# Fitting a nanobody to a muconolactone isomerase domain protein

The most distinctive residue at this site is a lysine on a helix, beside a largely hydrophobic patch of helix and strand. It belongs to a muconolactone isomerase domain-containing protein from Actinomycetes, and the binder is a nanobody. Everything here is computed rather than measured, with each binding verdict resting on how the interface of a predicted structure scores.

Target sequence: MPTFMVIATFDPETDLPQMKSVIAEEVAQVKVLQGEGRLTSLHISSARGTVFLGILAEDAAEAQATVQTLPMAKWWAIDVYPTDQPPA

Starting nanobody: QVKLEESGGGSVQTGGSLRLTCAASGRTDSIVAMGWFRQAPGKEREFVSGISVIYLGEGYADSVKGRFTISRDNAKNTVDLQMNSLKPEDTAIYYCAATTNIRRAFAEEAINYWGQGTQVTVSS

Predicted structure:
Amino acid sequence: MPTFMVIATFDPETDLPQMKSVIAEEVAQVKVLQGEGRLTSLHISSARGTVFLGILAEDAAEAQATVQTLPMAKWWAIDVYPTDQPPA
Amino acid sequence: QVKLEESGGGSVQTGGSLRLTCAASGRTDSIVAMGWFRQAPGKEREFVSGISVIYLGEGYADSVKGRFTISRDNAKNTVDLQMNSLKPEDTAIYYCAATTNIRRAFAEEAINYWGQGTQVTVSS
């Protein structure tokens, strides 16, 4: 099953009070996706409002749908990149 | 509006430790990140450390990594900076800062609120 790199960038006009109200739900869903093996990596550039997610999925549509289960995704511009494993 | 009050500054010898606290009050619901900048005499104000509501992501200036630790207490609406292994180069006025800019947290030009500053002096 291939890995996709998903780059999620917060909208500059994010409703901050509403986004902050879902932080606990966001953390819980991250743990669900990690436990299912679907979220393989998570990195944050707080300085740029950007989240980088490694997603295990059958195709790009599934990768995007997986990321969109996260409550914060409603404020993200989401870019999905298929990846290739370089030769060992 | 938002008011930021710093505490914990003071004088210490090289190798010592200090803990700074910043308390935020007022309309804090739009704050996405809080942190610390510092300004030494004759120098420009520089970023030291910050913490964001986005998965509690922390940022540190290279000059303080491994020596300083930032933390947040949501119940008290405070941000603390634990400063260990202090050096004379750390002598500066330390300012608490808060931003509502989710795309440019930790950028000085994106800071919306500043504290009055607290002096930290590290002697030989």

Numbering is sequential along each chain and follows no antibody scheme. The lysine is target K20, which initially hydrogen-bonds to the backbone of binder T28, D29 and I31 in CDR1. From CDR2, binder Y55 reaches the hydrophobic patch, while CDR3 covers the target around F10 and S46. Each round makes substitutions in the parent, meaning the best design so far.

## Round 1: S52N and R103D

Binder S52 in CDR2 only grazes target S46. R103 in CDR3 lies against target T9 and P12 and hydrogen-bonds to the F10 backbone.

Compared with the parent, S52N with R103D is predicted to bind far more loosely, so the starting design stays. The variant has no reliable placement on the target. Aspartate reverses arginine's charge and shortens its reach, a plausible cost, but S52N could also be responsible.

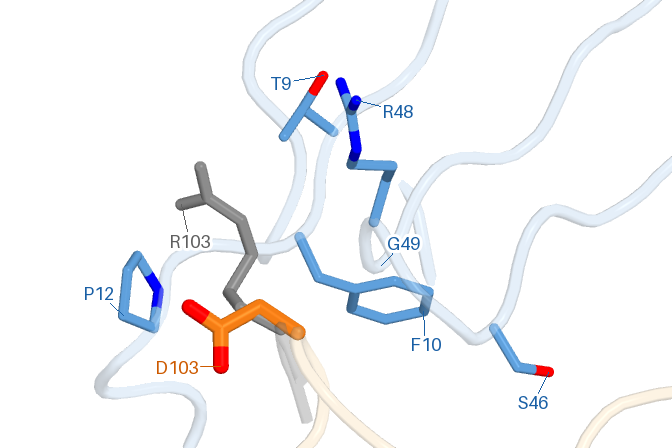
R103D near target T9, F10 and P12, with the old side chain gray, the new one orange and target residues blue. Only one of the repeated predictions is pictured each time, with dashes for its possible hydrogen bonds; the discussion ignores those that don't recur across predictions.

## Round 2: I31F and V32P

Both positions are in CDR1, where the I31 backbone bonds to target K20 and V32 rests against target L16.

For binding to the target, the pair is predicted to be harmful and is dropped. P32 keeps the L16 contact, but F31 only brushes L16 and K20. Binder positions 28 and 31 lose their bonds to K20, Y55 loses target V51, and I102 loses L16. New CDR3 backbone bonds to target A47 and G49 do not compensate. A bulky ring beside a rigid proline may reshape CDR1.

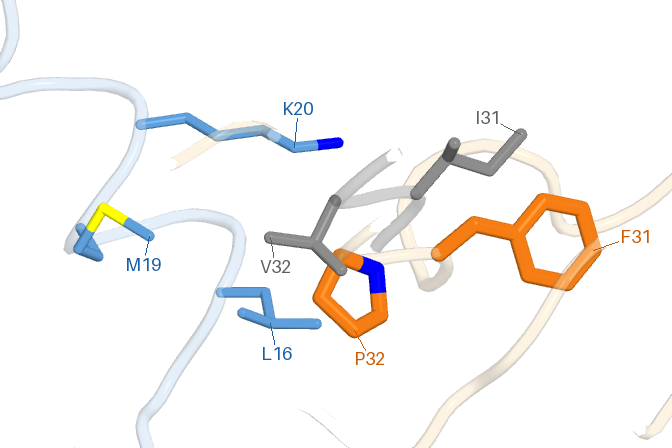
I31F and V32P beside target L16, M19 and K20.

## Round 3: V53D and G57A

In CDR2, V53 leans on target K20, and G57 hardly meets target S46.

The predicted consequence for complex formation is a gain, and this variant becomes the parent. D53 forms a salt bridge with K20 and also touches target I23, while the new methyl of A57 meets target I44. Binder S52 and the A105 backbone now hydrogen-bond to S46, though F106 loses target A47. Charge pairing and a little extra hydrophobic contact could both contribute.

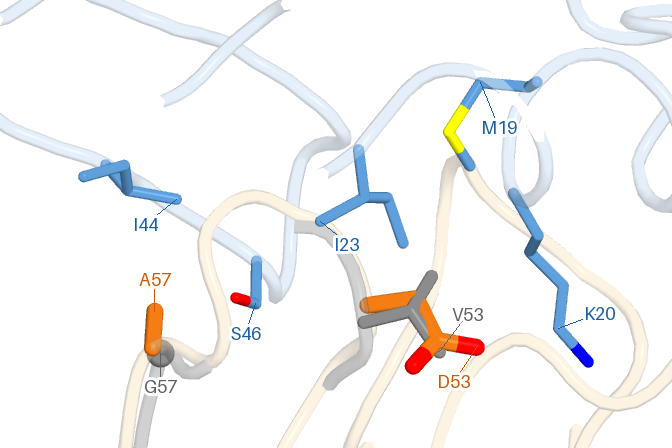
V53D and G57A with target K20, I23, I44 and S46.

## Round 4: D53N and R104T

Binder D53 holds the salt bridge to target K20 and touches I23. R104 in CDR3 skims target S46 and A47.

Within the binder, these changes sharply decrease predicted affinity and are discarded. No dependable complex emerges. Asparagine has aspartate's shape without its charge, so weaker attraction to K20 is a reasonable suspect, although R104 may matter more than its light contacts suggest.

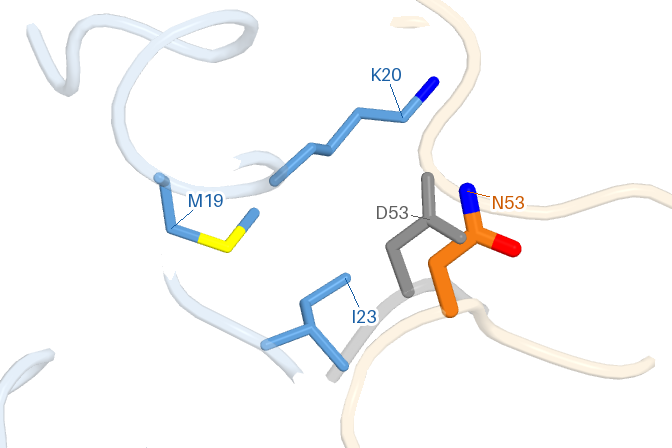
D53N next to target M19, K20 and I23.

## Round 5: A57W and I102Y

Binder A57 sits against target I44, and I102 in CDR3 nestles among target F10, T14 and L16.

Against the parent, this pair gives much looser predicted binding and is set aside. The model cannot settle on a binding mode. Both substitutions put large rings where smaller aliphatic groups fit, so crowding at either spot is plausible.

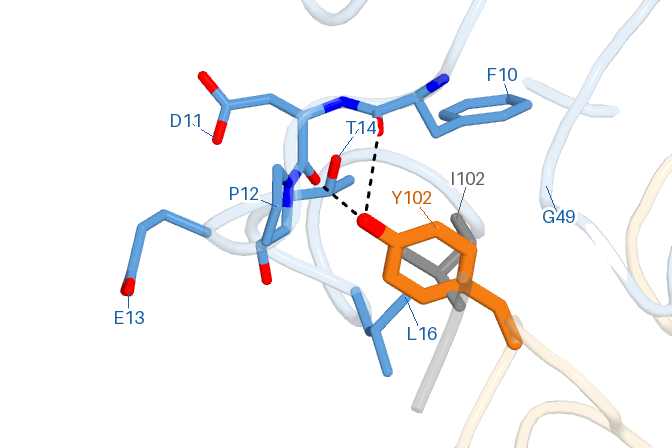
I102Y among target F10, T14 and L16.

## Round 6: D29Y and S52N

Binder D29 touches target P17 and bonds to K20 through its backbone. S52 hydrogen-bonds to target S46.

The effect on predicted binding is very harmful, and the parent stands. Y29 and N52 keep those same interactions, and only the contact of binder I102 with target T14 disappears, which hardly explains so large a drop. S52N has now appeared in two poor variants, though never alone.

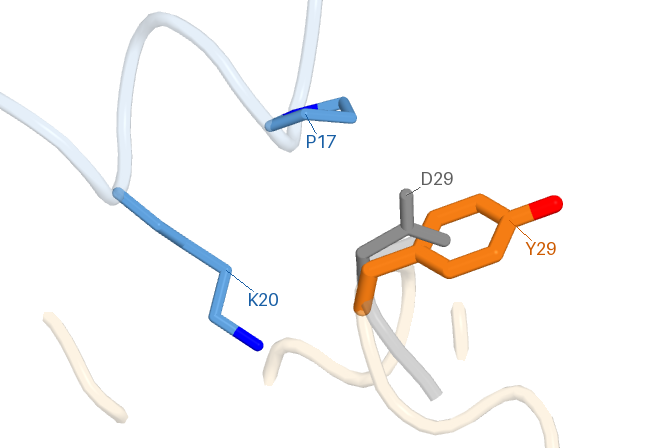
D29Y beside target P17 and K20.

## Round 7: T28V and D53E

The backbone of binder T28 bonds to target K20, the lysine that D53 pairs with while touching I23.

For complex formation, the prediction is essentially no difference, so the parent is kept. V28 preserves the backbone bond, which needs no particular side chain. E53 still touches K20 and I23 but lacks the salt bridge. Perhaps a nearby negative charge is enough, or T28V offsets a small loss.

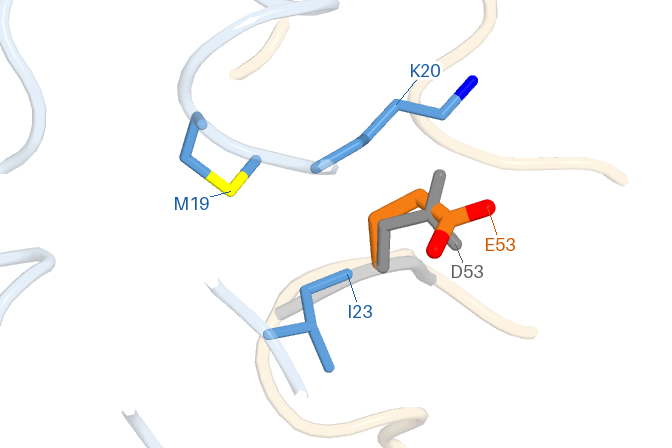
D53E alongside target M19, K20 and I23.

## Round 8: Y55R and R103E

Binder Y55 hydrogen-bonds to target E26 and lies against it, V30, L42, I44 and V51. R103 covers target T9 and P12.

These changes greatly lower predicted affinity and are not kept. The binder's position becomes uncertain. Arginine could in principle pair with E26, but it would bring a charge into a mostly greasy pocket. The charge reversal at 103 may add to the damage.

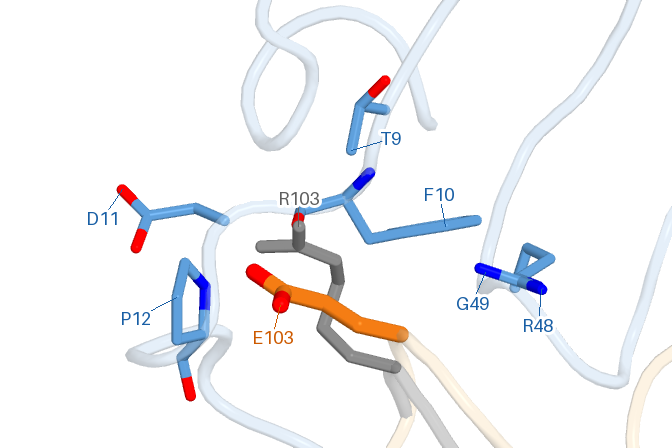
R103E near target T9, F10, D11 and P12.

## Round 9: Y55E and R103Y

The same binder positions change: Y55, in the pocket by target E26, and R103, over target T9 and P12.

Binding is predicted to be far looser than the parent's, which stays. Again there is no trustworthy docked arrangement. Glutamate at 55 would face the like-charged E26 and give up the ring's hydrophobic contacts, obscuring whatever tyrosine does at 103.

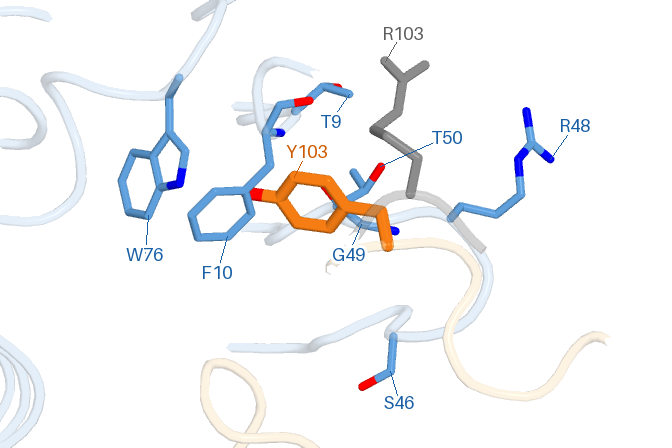
R103Y, with the variant laid onto the parent's pose, near target T9, F10, R48 and G49.

## Round 10: D53Q and I102W

Binder D53 meets target K20 and I23, while I102 contacts target F10, T14 and L16.

For target binding, the combination is predicted to be severely harmful and is abandoned. The complex cannot be modelled with confidence. Glutamine removes the charge beside K20, and tryptophan may be too big for the space isoleucine fills. Either could be the cause.

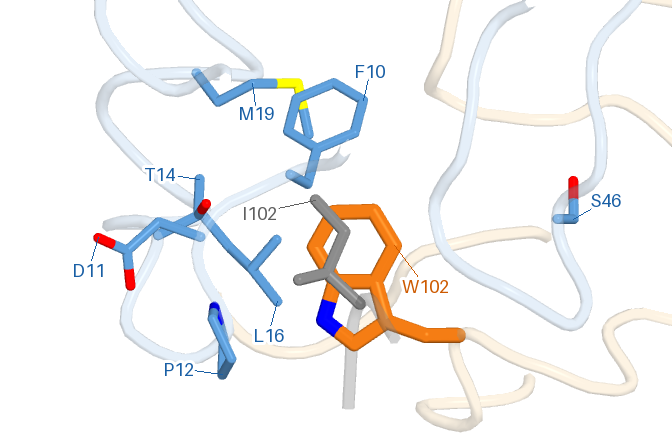
I102W amid target F10, T14, L16 and M19.

## Round 11: I31L and I102L

Two binder isoleucines become leucines: I31, whose backbone bonds to target K20, and I102, against target F10, T14 and L16.

The computed result for complex formation is a large loss, leaving the parent in place. Both leucines retain the old contacts, and binder R103 even gains a backbone bond to target R48, so contacts do not account for this. Isoleucine branches closer to the backbone than leucine, which might matter for the shape of either loop.

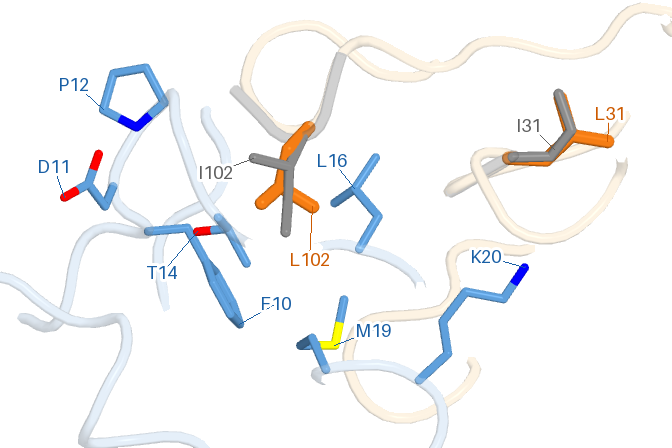
I31L and I102L with target F10, T14, L16 and K20.

## Round 12: I31V and Y55F

Binder I31 offers its backbone to target K20. Y55 fills the hydrophobic pocket and hydrogen-bonds to target E26.

The changes decrease predicted affinity and are not carried forward. V31 keeps its bond, and F55 keeps the pocket contacts and adds target W76, but has no hydroxyl for E26. Elsewhere, binder L56 gains target I23 and A105 bonds to the A47 backbone, while I102 loses T14. The missing E26 bond is a likely cost, though I31V may share the blame.

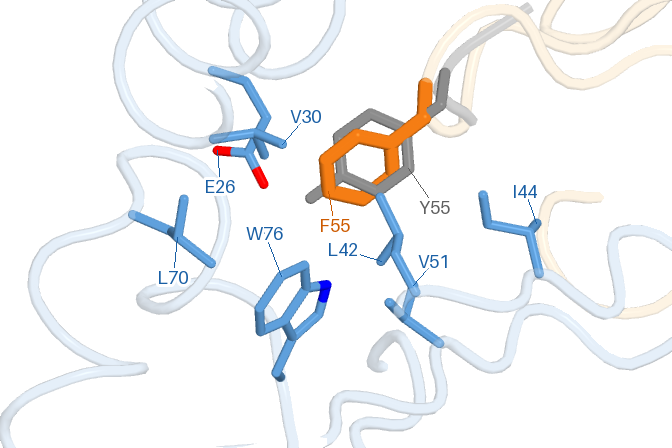
Y55F surrounded by target E26, V30, L42, I44, V51 and W76.

## Round 13: D29V and D53Y

Two binder aspartates are replaced: D29, on target P17 with a backbone bond to K20, and D53, the salt-bridge partner of K20.

Relative to the parent, predicted binding is looser, and the pair is dropped. V29 keeps its contacts. Y53 touches K20 and I23 without a salt bridge, and binder Y55 slips off target L42. Removing two negative charges near the lysine probably weakens the attraction.

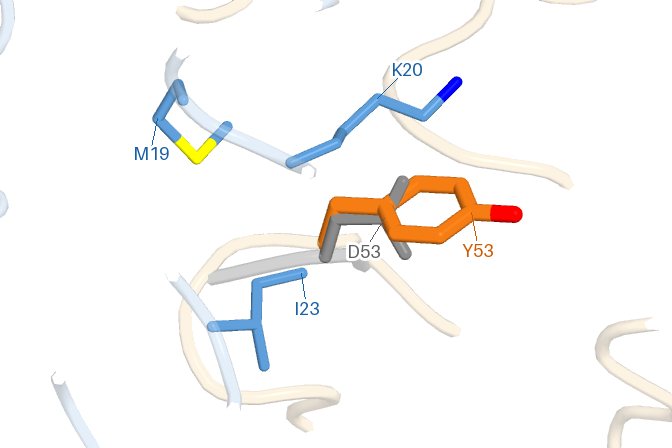
D53Y against target M19, K20 and I23.

## Round 14: I102Y and A105H

In CDR3, I102 meets target F10, T14 and L16. A105 rests on target S46, and their backbones hydrogen-bond.

The pair is expected to be very harmful to binding, so the parent remains. No convincing complex is found. This echoes the earlier results with rings at 102, although histidine could also crowd S46.

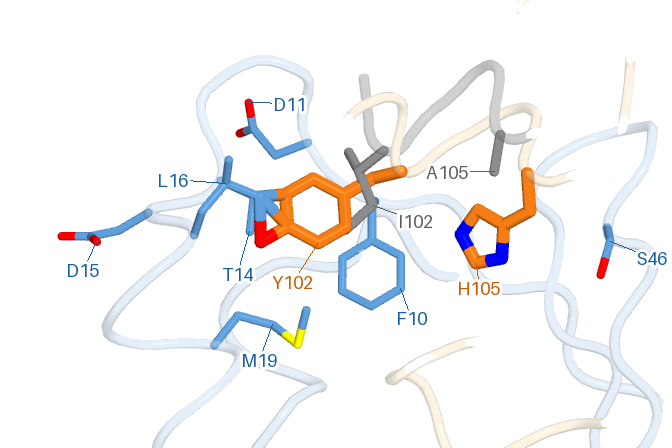
I102Y and A105H with target F10, T14, L16 and S46.

## Round 15: Y55N and R103F

Binder Y55 spans the pocket from target E26 to V51, and R103 lies along target T9 and P12.

The predicted consequence for the complex is a heavy loss, and neither substitution is retained. The docking is unreliable. Asparagine can hydrogen-bond but is probably too short and polar to fill the pocket. With 55 changed too, phenylalanine at 103 cannot be judged separately.

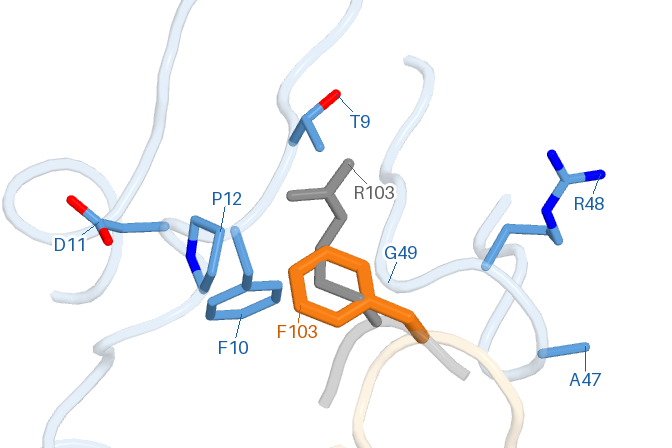
R103F close to target T9, F10, P12 and R48.

## Round 16: A57T and R104Y

Binder A57 touches target I44, and R104 makes glancing contact with target S46 and A47.

Together the changes steeply reduce predicted affinity, so the parent holds. T57 still meets I44, Y104 brushes S46, A47 and R48, and binder R103 gains a backbone bond to R48. These contacts offer no clear explanation. Position 57 may have little spare room, or the arginine at 104 may help indirectly.

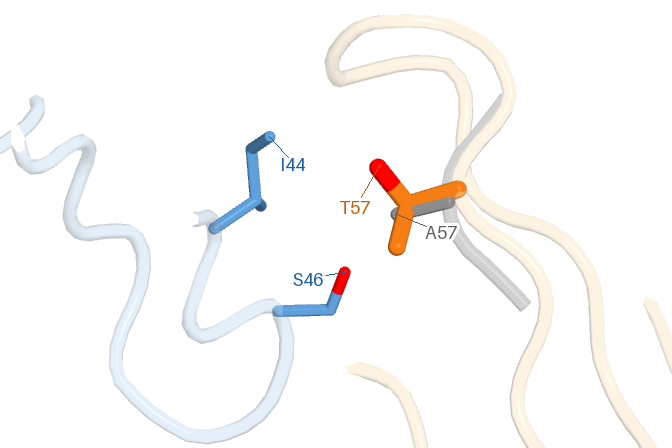
A57T beside target I44 and S46.

## Round 17: I31E and I102Y

The backbone of binder I31 bonds to target K20, and I102 sits among target F10, T14 and L16.

Compared with the parent, the variant is predicted to bind far more loosely and is discarded. It finds no well-defined position. Glutamate near a lysine might seem attractive, but the bond at 31 comes from the backbone. I102Y has now fared badly with three different partners, making it the stronger suspect.

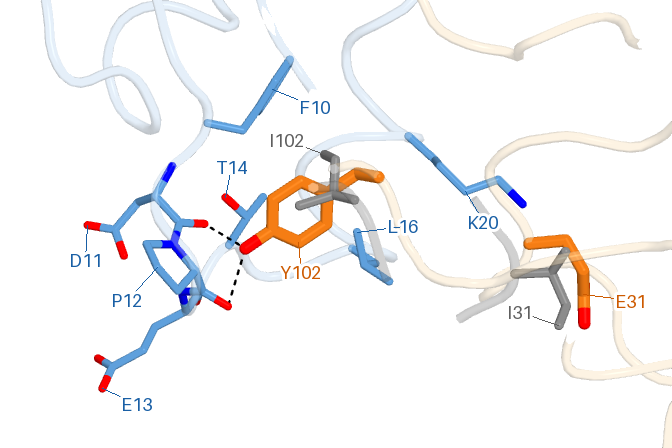
I31E and I102Y near target F10, T14, L16 and K20.

## Round 18: T99S and F106Y

In CDR3, T99 has no consistent contact with the target, and F106 lies against target S46.

For binding, the pair is predicted to be beneficial, and it becomes the parent. Y106 covers both S46 and A47, while binder A105 loses its contact and backbone bond with S46. S99 still makes no lasting contact. Tyrosine may suit this partly polar loop better, or serine may let CDR3 settle differently.

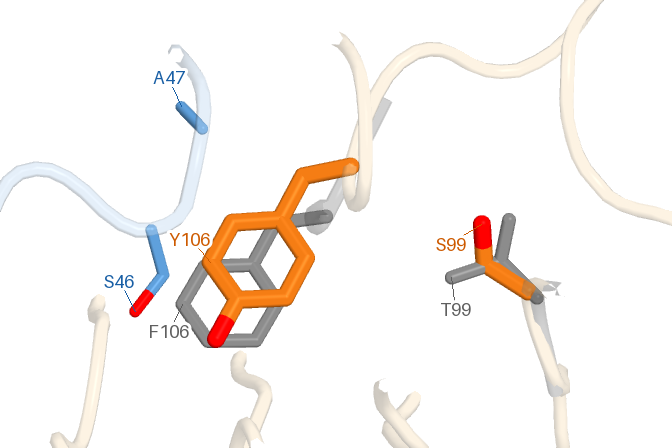
F106Y and T99S, with target S46 and A47.

## What this target wants from a binder

The best design is the one from round 18, carrying V53D, G57A, T99S and F106Y. Its modelled interface is confident, and its predicted binding is far better than the starting nanobody's.

Final nanobody: QVKLEESGGGSVQTGGSLRLTCAASGRTDSIVAMGWFRQAPGKEREFVSGISDIYLAEGYADSVKGRFTISRDNAKNTVDLQMNSLKPEDTAIYYCAASTNIRRAYAEEAINYWGQGTQVTVSS

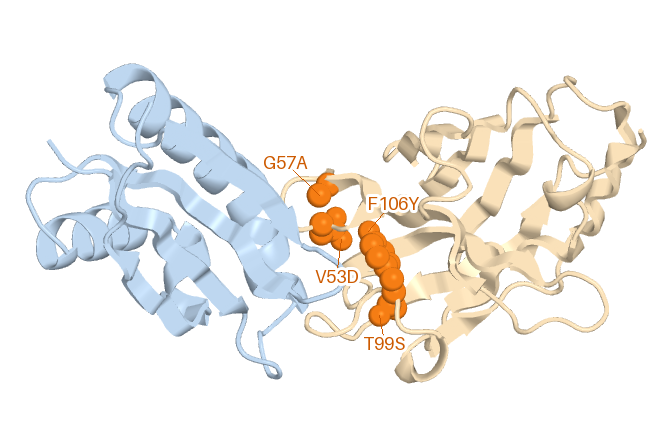
The final complex, with the target pale blue, the binder pale orange and side chains that differ from the start as orange spheres.

Since substitutions always come in pairs, preferences at single positions are inferences. Around target K20, the predictions favor a CDR1 shape that presents the backbone of binder residues 28, 29 and 31, plus an acidic side chain at 53. Aspartate makes the salt bridge, and glutamate appears tolerated.

In the pocket of target V30, L42, I44 and V51, they favor tyrosine at binder 55, with a ring for the hydrophobic walls and a hydroxyl for E26. Nearby, I54 and a small alanine at 57 cover target I44. Isoleucine at binder 102 suits target F10, T14 and L16, R103 covers T9 and P12, and S52 and Y106 engage the S46 loop.

The predictions argue against charged or short polar residues at 55, rings at 102, anything larger than alanine at 57, and losing the charge at 53. Variants replacing binder D29, I31, S52, R103 or R104 also all fare worse, so even a conservative substitution that preserves the contacts deserves caution.